# Review of a minibinder against a Campylobacter ureolyticus OmpA family protein

The target was an OmpA family protein from Campylobacter ureolyticus.

Target sequence, possibly a single domain: MKTKKTQSIELSSDFLFKFASANLSQNGKNEISNLVNKFGKENIKDILVVGHTDLIGSDESNLILSQKRANSVKNEFVKNGISSSKITTKGAGESEPVKECDSSLAKNKLIECLAPNRRVNVDITTY

Starting binder sequence: NPSPEKLKELMEESETKALAYIFEVKEGMSKEERKEFLKEVYKLLGIDDKDQKENLKDLFLND

A model of the two together, with the target as the first chain:
Amino acid sequence: MKTKKTQSIELSSDFLFKFASANLSQNGKNEISNLVNKFGKENIKDILVVGHTDLIGSDESNLILSQKRANSVKNEFVKNGISSSKITTKGAGESEPVKECDSSLAKNKLIECLAPNRRVNVDITTY
Amino acid sequence: NPSPEKLKELMEESETKALAYIFEVKEGMSKEERKEFLKEVYKLLGIDDKDQKENLKDLFLND
């Protein structure tokens, strides 16, 4: 009997992308390759990629950036042999924070506190 | 004092540190000074990607 298993991986945007960009860094490309190797491409059934930002910047810009970042990750999975039909992307912008921060913090402390929200979540379902 | 070279270093190191530096230095700049600083940043880093430029404008020029 086959048991499906979904694992959720949170990846820092600092690690994955060039600053203020949806272009993957070399670290980002390596990380996606490592994930495909870890799970085995024949073992991967579905992948969901959700891009997230913090609240810094406009809502519109954050939504667009997060979607483009999710798409870049999808494209890298495809380059590593995963069928595009197995991969769904979503840009959530700033709407799904994992860390709440006190807006009265000094700006540098607020930016540091918000760092966990600057992420891409990758849910991998295996057979 | 604002340094495009310092920002370049931080952008390569950490998004958190780069953001903190951007907000720290822009408080002391007029909008015209921010535009000039940003031009220096584009030149120094060889930034020609339209989307990245727009995102940086959003960070620097908006209050």
């Amino acid at each position: 009997m086959k048991t499906k298993k979904t694992q959720s991986i949170e990846l820092s945007s600092d690690f994955l992308f060039k600053f203020a960009s949806a272009n993957l860094s070399q670290n980002g490309k390596n990380e996606i390759s490592n994930l495909v190797n870890k799970f085995g491409k024949e073992n991967i059934k579905d992948i969901l990629v959700v891009g997230h930002t913090d609240l810094i910047g406009s809502d519109e810009s954050n939504l667009i950036l997060s979607q483009k970042r999710a798409n870049s990750v999808k494209n890298e999975f495809v380059k590593n042999g995963i069928s595009s039909s197995k991969i769904t992307t979503k840009g959530a912008g700033e709407s799904e924070p994992v860390k709440e921060c006190d807006s009265s913090l000094a700006k540098n402390k607020l930016i540091e506190c918000l760092a966990p929200n600057r992420r891409v979540n990758v849910d991998i379902t295996t057979y | 004092n604002p340094s495009p070279e310092k920002l370049k270093e931080l952008m390569e190191e950490s998004e958190t540190k780069a953001l903190a530096y951007i907000f720290e230095v822009k408080e002391g700049m007029s909008k015209e000074e921010r535009k000039e600083f940003l031009k220096e940043v584009y030149k120094l880093l060889g930034i020609d990607d339209k989307d990245q430029k727009e995102n940086l404008k959003d960070l620097f020029l908006n209050d």

All structures and effects described here were predicted by a structural model, and none was verified by measurement.

1. With E54→F on the binder, predicted affinity decreased relative to the starting design. E54, in helix 4, had no lasting contact with the target, whereas the phenylalanine rested against target I56. Hydrogen bonds to target D14 appeared elsewhere, but binder I22 and Q52 lost contacts with target F19, and binder E15 stopped packing against target R118. The new hydrophobic contact may have come at the expense of more useful ones.

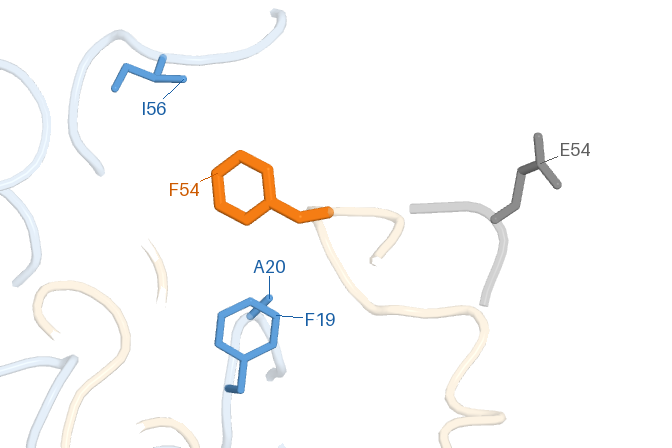
E54→F near target F19, A20 and I56, with the old binder laid onto the new pose, the old side chain gray, the new one orange and target residues blue. The close-ups each come from a single predicted structure, whose polar contacts are dashed; some don't hold up in repeat predictions, and the text doesn't count them.

2. Given L59→A, the model expected weaker binding than for the starting design. The helix 4 leucine had lain against target F19, while alanine made no consistent contact. Binder L19 and F23 also lost their packing against target R118 and I56, respectively. New polar contacts from binder E15 and T16 apparently could not make up for the lost nonpolar coverage.

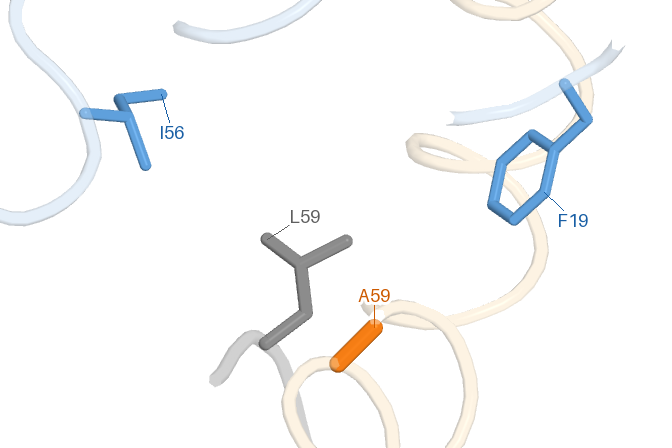
L59→A with target F19 and I56.

3. A18→D was likely a large setback from the starting design. The alanine, in helix 2, had sat against target F19, and with aspartate the model could not place the binder reliably. A carboxylate pressed against an aromatic ring would give up water without gaining a polar partner, a plausible reason for the loss.

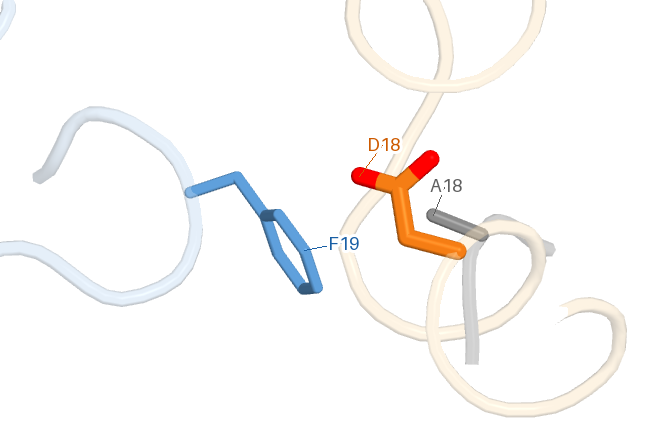
A18→D with target F19.

4. The model's guess was that S14→A with E15→W greatly weakened binding compared with the starting design. Binder S14, in a loop, had only grazed target D14. Binder E15, in helix 2, had made a backbone hydrogen bond to D14 and packed against it and target F19 and R118. This candidate had no dependable bound arrangement. A bulky tryptophan at so connected a position seemed the likelier cause, but neither mutation was tested alone.

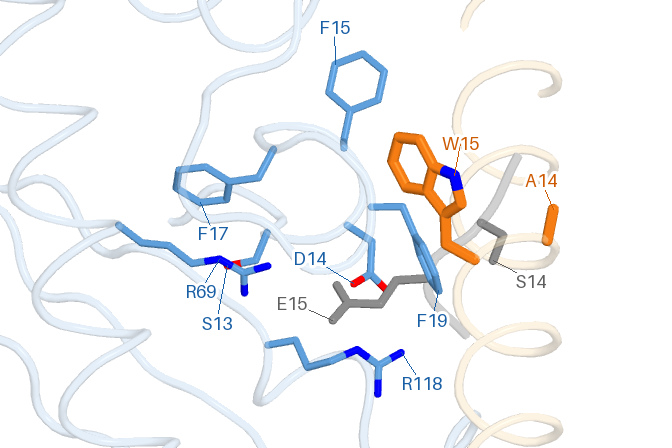
S14→A and E15→W with target residues including D14, F19, R69 and R118.

5. When D51→E was introduced, the modelled complex was weaker than the starting one. The helix 4 aspartate had formed a salt bridge with target K68, whereas glutamate merely brushed K68 and nearby residues. Among other shifts, binder D58 lost its hydrogen bond to the backbone of target S58. Since the charge was unchanged, the extra methylene probably put the carboxylate out of position.

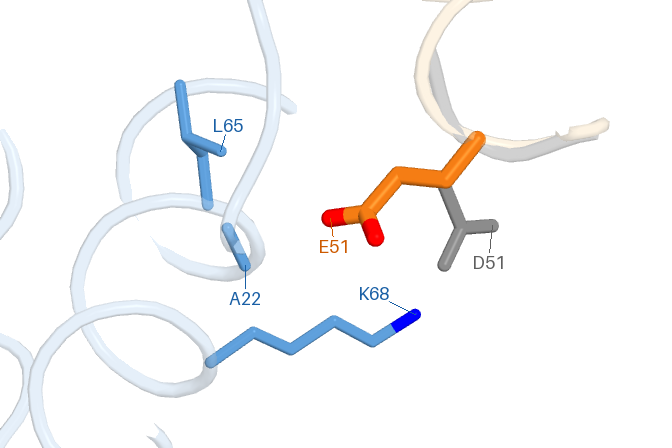
D51→E with target A22, L65 and K68.

6. Predicted engagement of the target by the candidate carrying M11→K and L19→M waned relative to the starting design. Binder M11 in helix 1 and L19 in helix 2 had both touched target F19, and L19 had also reached target I111 and R118. The model found no trustworthy placement afterward. A charge beside the ring or the loss of leucine's branched shape could have been responsible, and the pairing left this unresolved.

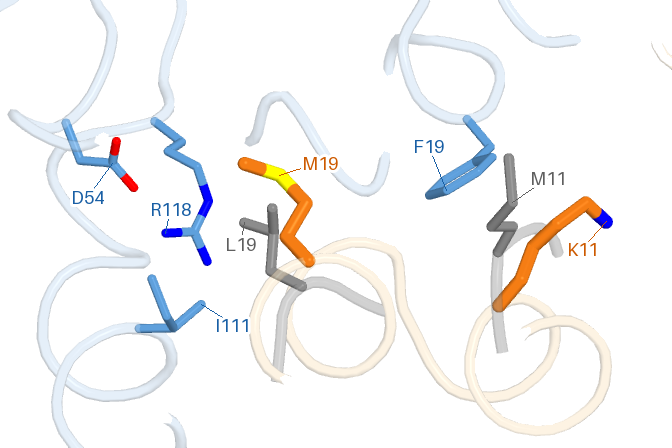
M11→K and L19→M with target F19, D54, I111 and R118.

7. With F23→M on the binder, computed affinity increased relative to the starting design. The helix 2 phenylalanine had contacted target I56, K107 and I111, and methionine kept the contacts with the isoleucines. Binder E27 gained a salt bridge with target K107, and binder D49 a hydrogen bond to target N23. A slimmer, flexible side chain may have fitted this hydrophobic patch while leaving the lysine freer to pair. This candidate became the best design so far.

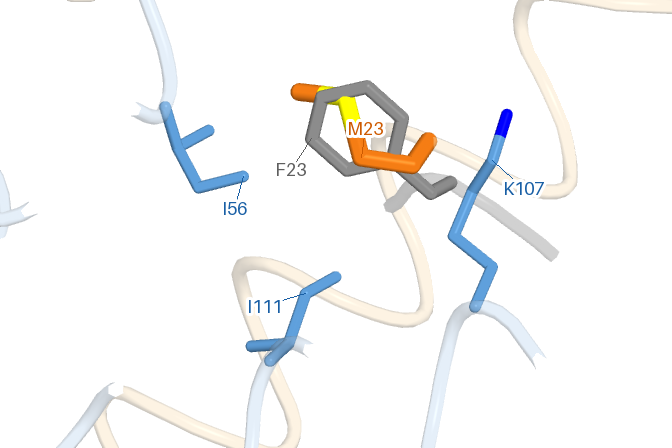
F23→M with target I56, K107 and I111.

8. Given N55→E, the model expected binding about equal to that of the F23→M design. The helix 4 asparagine had hydrogen-bonded to the backbone of target A20. Glutamate stayed against A20, reached target L65 and bonded to target S61 instead, while the bond from binder D49 to target N23 disappeared. Gains and losses seemed to cancel, and N55 was retained.

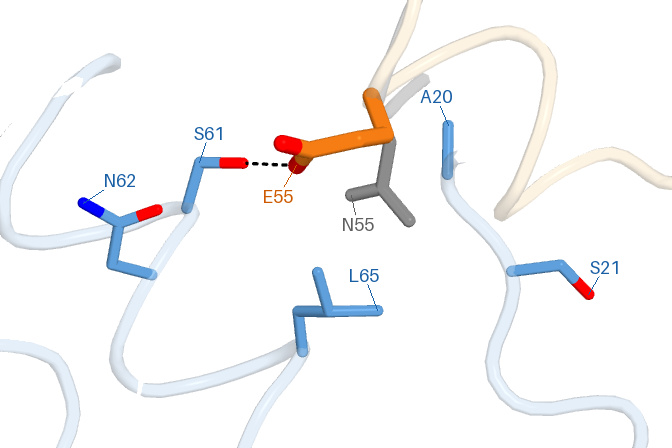
N55→E with target A20, S21, S61, N62 and L65.

9. Q52→R was likely a major step back from the best design so far. Like the helix 4 glutamine, arginine hydrogen-bonded to the backbone of target F19 and lay against target S21, and it also touched target A20. These contacts did not explain the result. One possibility was the cost of confining a larger, charged group where a neutral amide had sufficed.

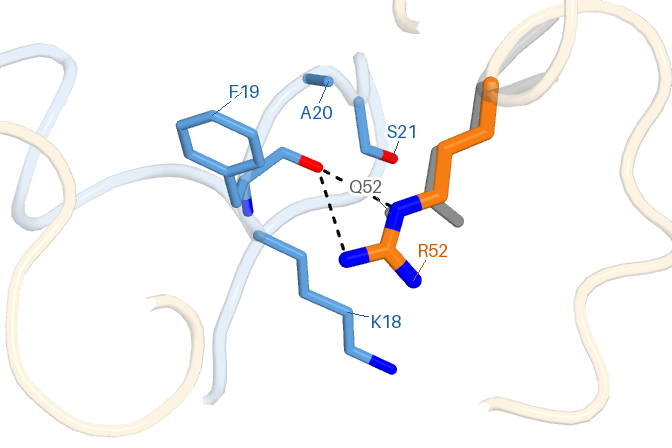
Q52→R with target K18, F19, A20 and S21.

10. The model suggested that E15→P weakened binding relative to the best design so far. Proline still touched target D14 and F19, but lost glutamate's salt bridge with target R118 and its backbone hydrogen bond to D14. Proline has neither a charge nor a backbone NH, and those losses probably outweighed any relief from removing an acid near D14.

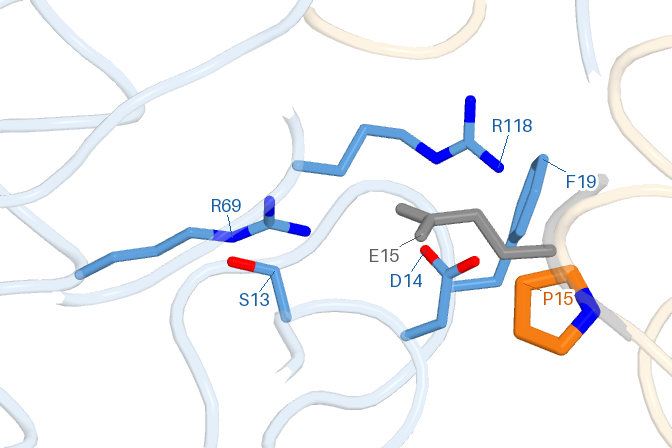
E15→P with target S13, D14, F19, R69 and R118.

11. When I22→K and Q52→T were introduced, the predicted complex was far weaker than with the best design so far. Binder I22 in helix 2 had leaned on target F19, while Q52 in helix 4 had bonded to its backbone. No convincing binding mode remained. Lysine may have brought charge to a nonpolar site, and threonine may have been too short for the bond, but their effects could not be separated.

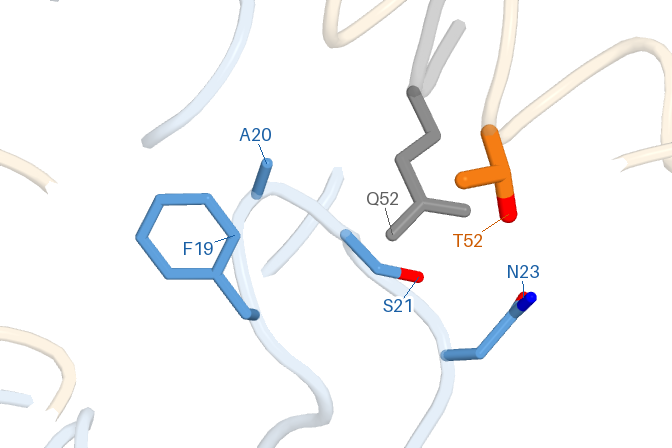
Q52→T with target F19, A20, S21 and N23.

12. Modelled engagement by the T16→D candidate waned compared with the best design so far. The helix 2 threonine had packed against target I111 and E112 and hydrogen-bonded to target R118. Aspartate kept the packing and made a salt bridge with R118, but brought its charge close to target D14. Binder E15 lost its backbone bond to D14, and binder M23 its contact with I111. Repulsion plausibly outweighed the new ion pair.

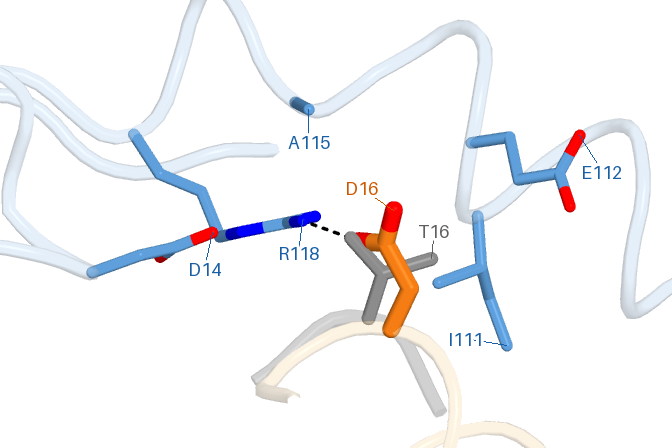
T16→D with target D14, I111, E112, A115 and R118.

13. With M11→L on the binder, predicted affinity fell below that of the best design so far. Leucine met target F19 as methionine had. Although binder T16 gained a hydrogen bond to target D14, binder E15 lost its backbone bond there, along with its packing and salt bridge with target R118. The branched side chain may have nudged the start of helix 2 out of place.

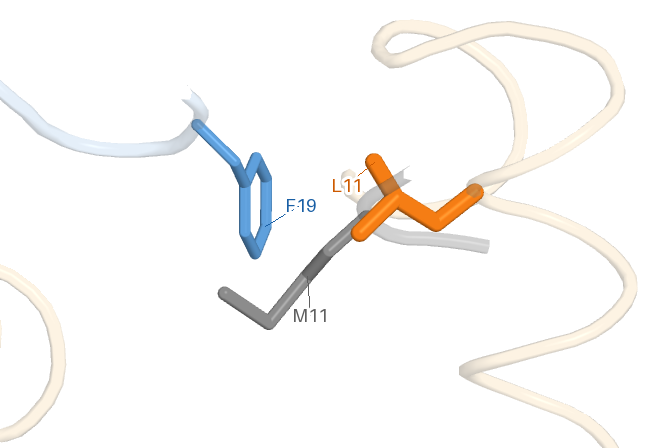
M11→L with target F19.

14. Given K26→R and E32→K, the model expected improved binding over the best design so far. Neither binder position, in helices 2 and 3 respectively, held a stable target contact before or after, and the salt bridge from binder E27 to target K107 was lost. The contacts offered no explanation, and neither mutation could be credited alone. Both were carried forward alongside F23→M.

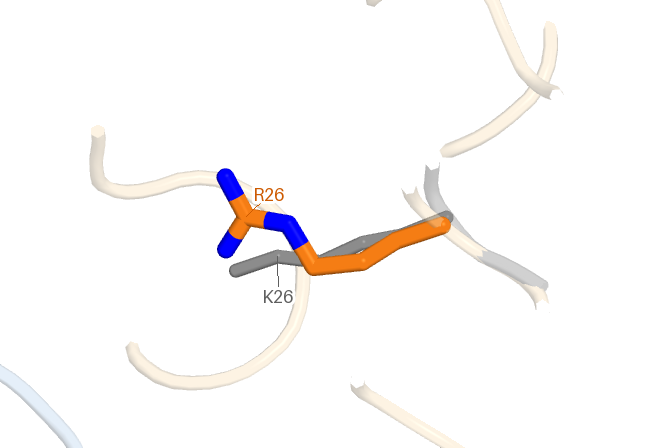
K26→R, with no target residue close enough to be drawn.

15. L44→A was likely an improvement on the design carrying F23→M, K26→R and E32→K. Neither leucine nor alanine at this helix 3 position steadily touched the target, but binder N62, in the terminal loop, came to rest against target S58. The smaller side chain may have let the helices settle differently. The mutation was kept.

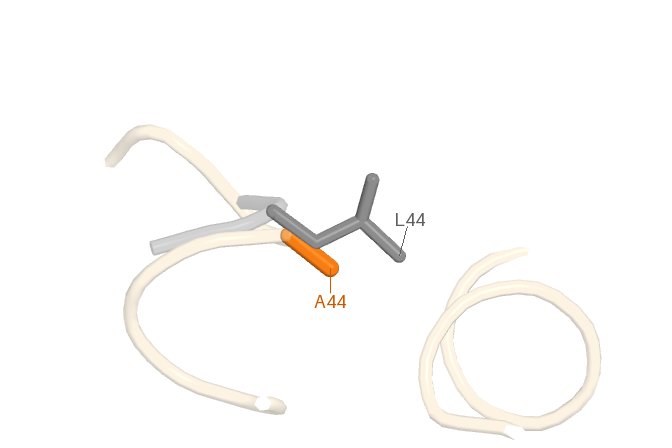
L44→A, with no target residue close enough to be drawn.

16. The model's estimate was that F60→L sharply weakened binding relative to the best design so far. Neither side chain at this helix 4 position had a persistent target contact. Binder D49 gained a hydrogen bond to target S21, but binder E15 and D58 lost hydrogen bonds to target D14 and S61, respectively, and binder N62 left target S58. The phenylalanine may have supported the fold that positioned these residues.

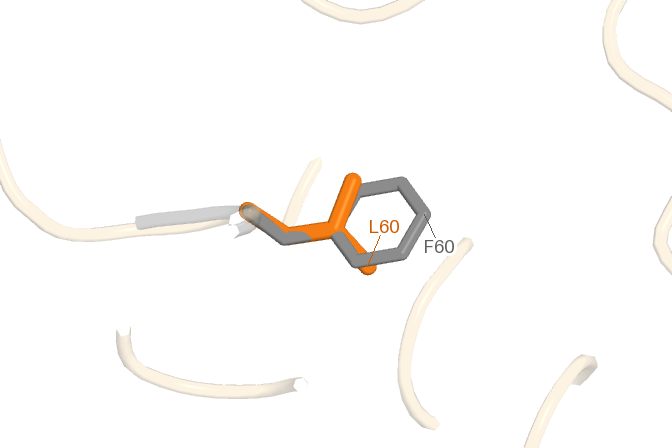
F60→L, with no target residue close enough to be drawn.

The best design overall was candidate 15, which combined F23→M, K26→R, E32→K and L44→A. It was predicted to bind far better than the start, and its confidently modelled interface again included the salt bridge from binder E27 to target K107.

Final binder sequence: NPSPEKLKELMEESETKALAYIMEVREGMSKKERKEFLKEVYKALGIDDKDQKENLKDLFLND

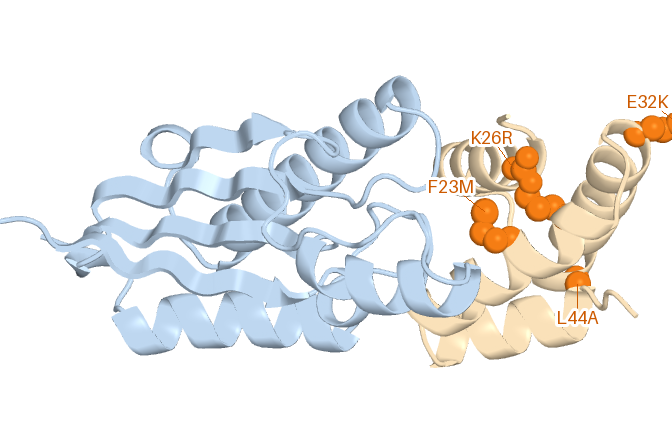
The whole final complex, with the target pale blue, the binder pale orange and side chains that differ from the start as orange spheres.

The predictions favored a nonpolar pocket around target F19, built from binder M11, A18, L19, I22, L56 and L59, with methionine preferred to leucine at 11 and leucine to alanine at 59. Against target I56 and I111, they preferred methionine to phenylalanine at binder position 23. The favored polar residues on the binder were E15 and a neutral T16 facing target R118, the short acid D51 facing target K68, and the neutral amide Q52 at the backbone of target F19. Position 55 accepted asparagine or glutamate. Away from the interface, the model favored keeping binder F60, a small residue at 44, and R26 together with K32.

The binder changes to avoid, on these predictions, were charge in the pocket around target F19, proline and probably tryptophan at 15, aspartate at 16, a longer acid at 51, arginine at 52 and phenylalanine at 54.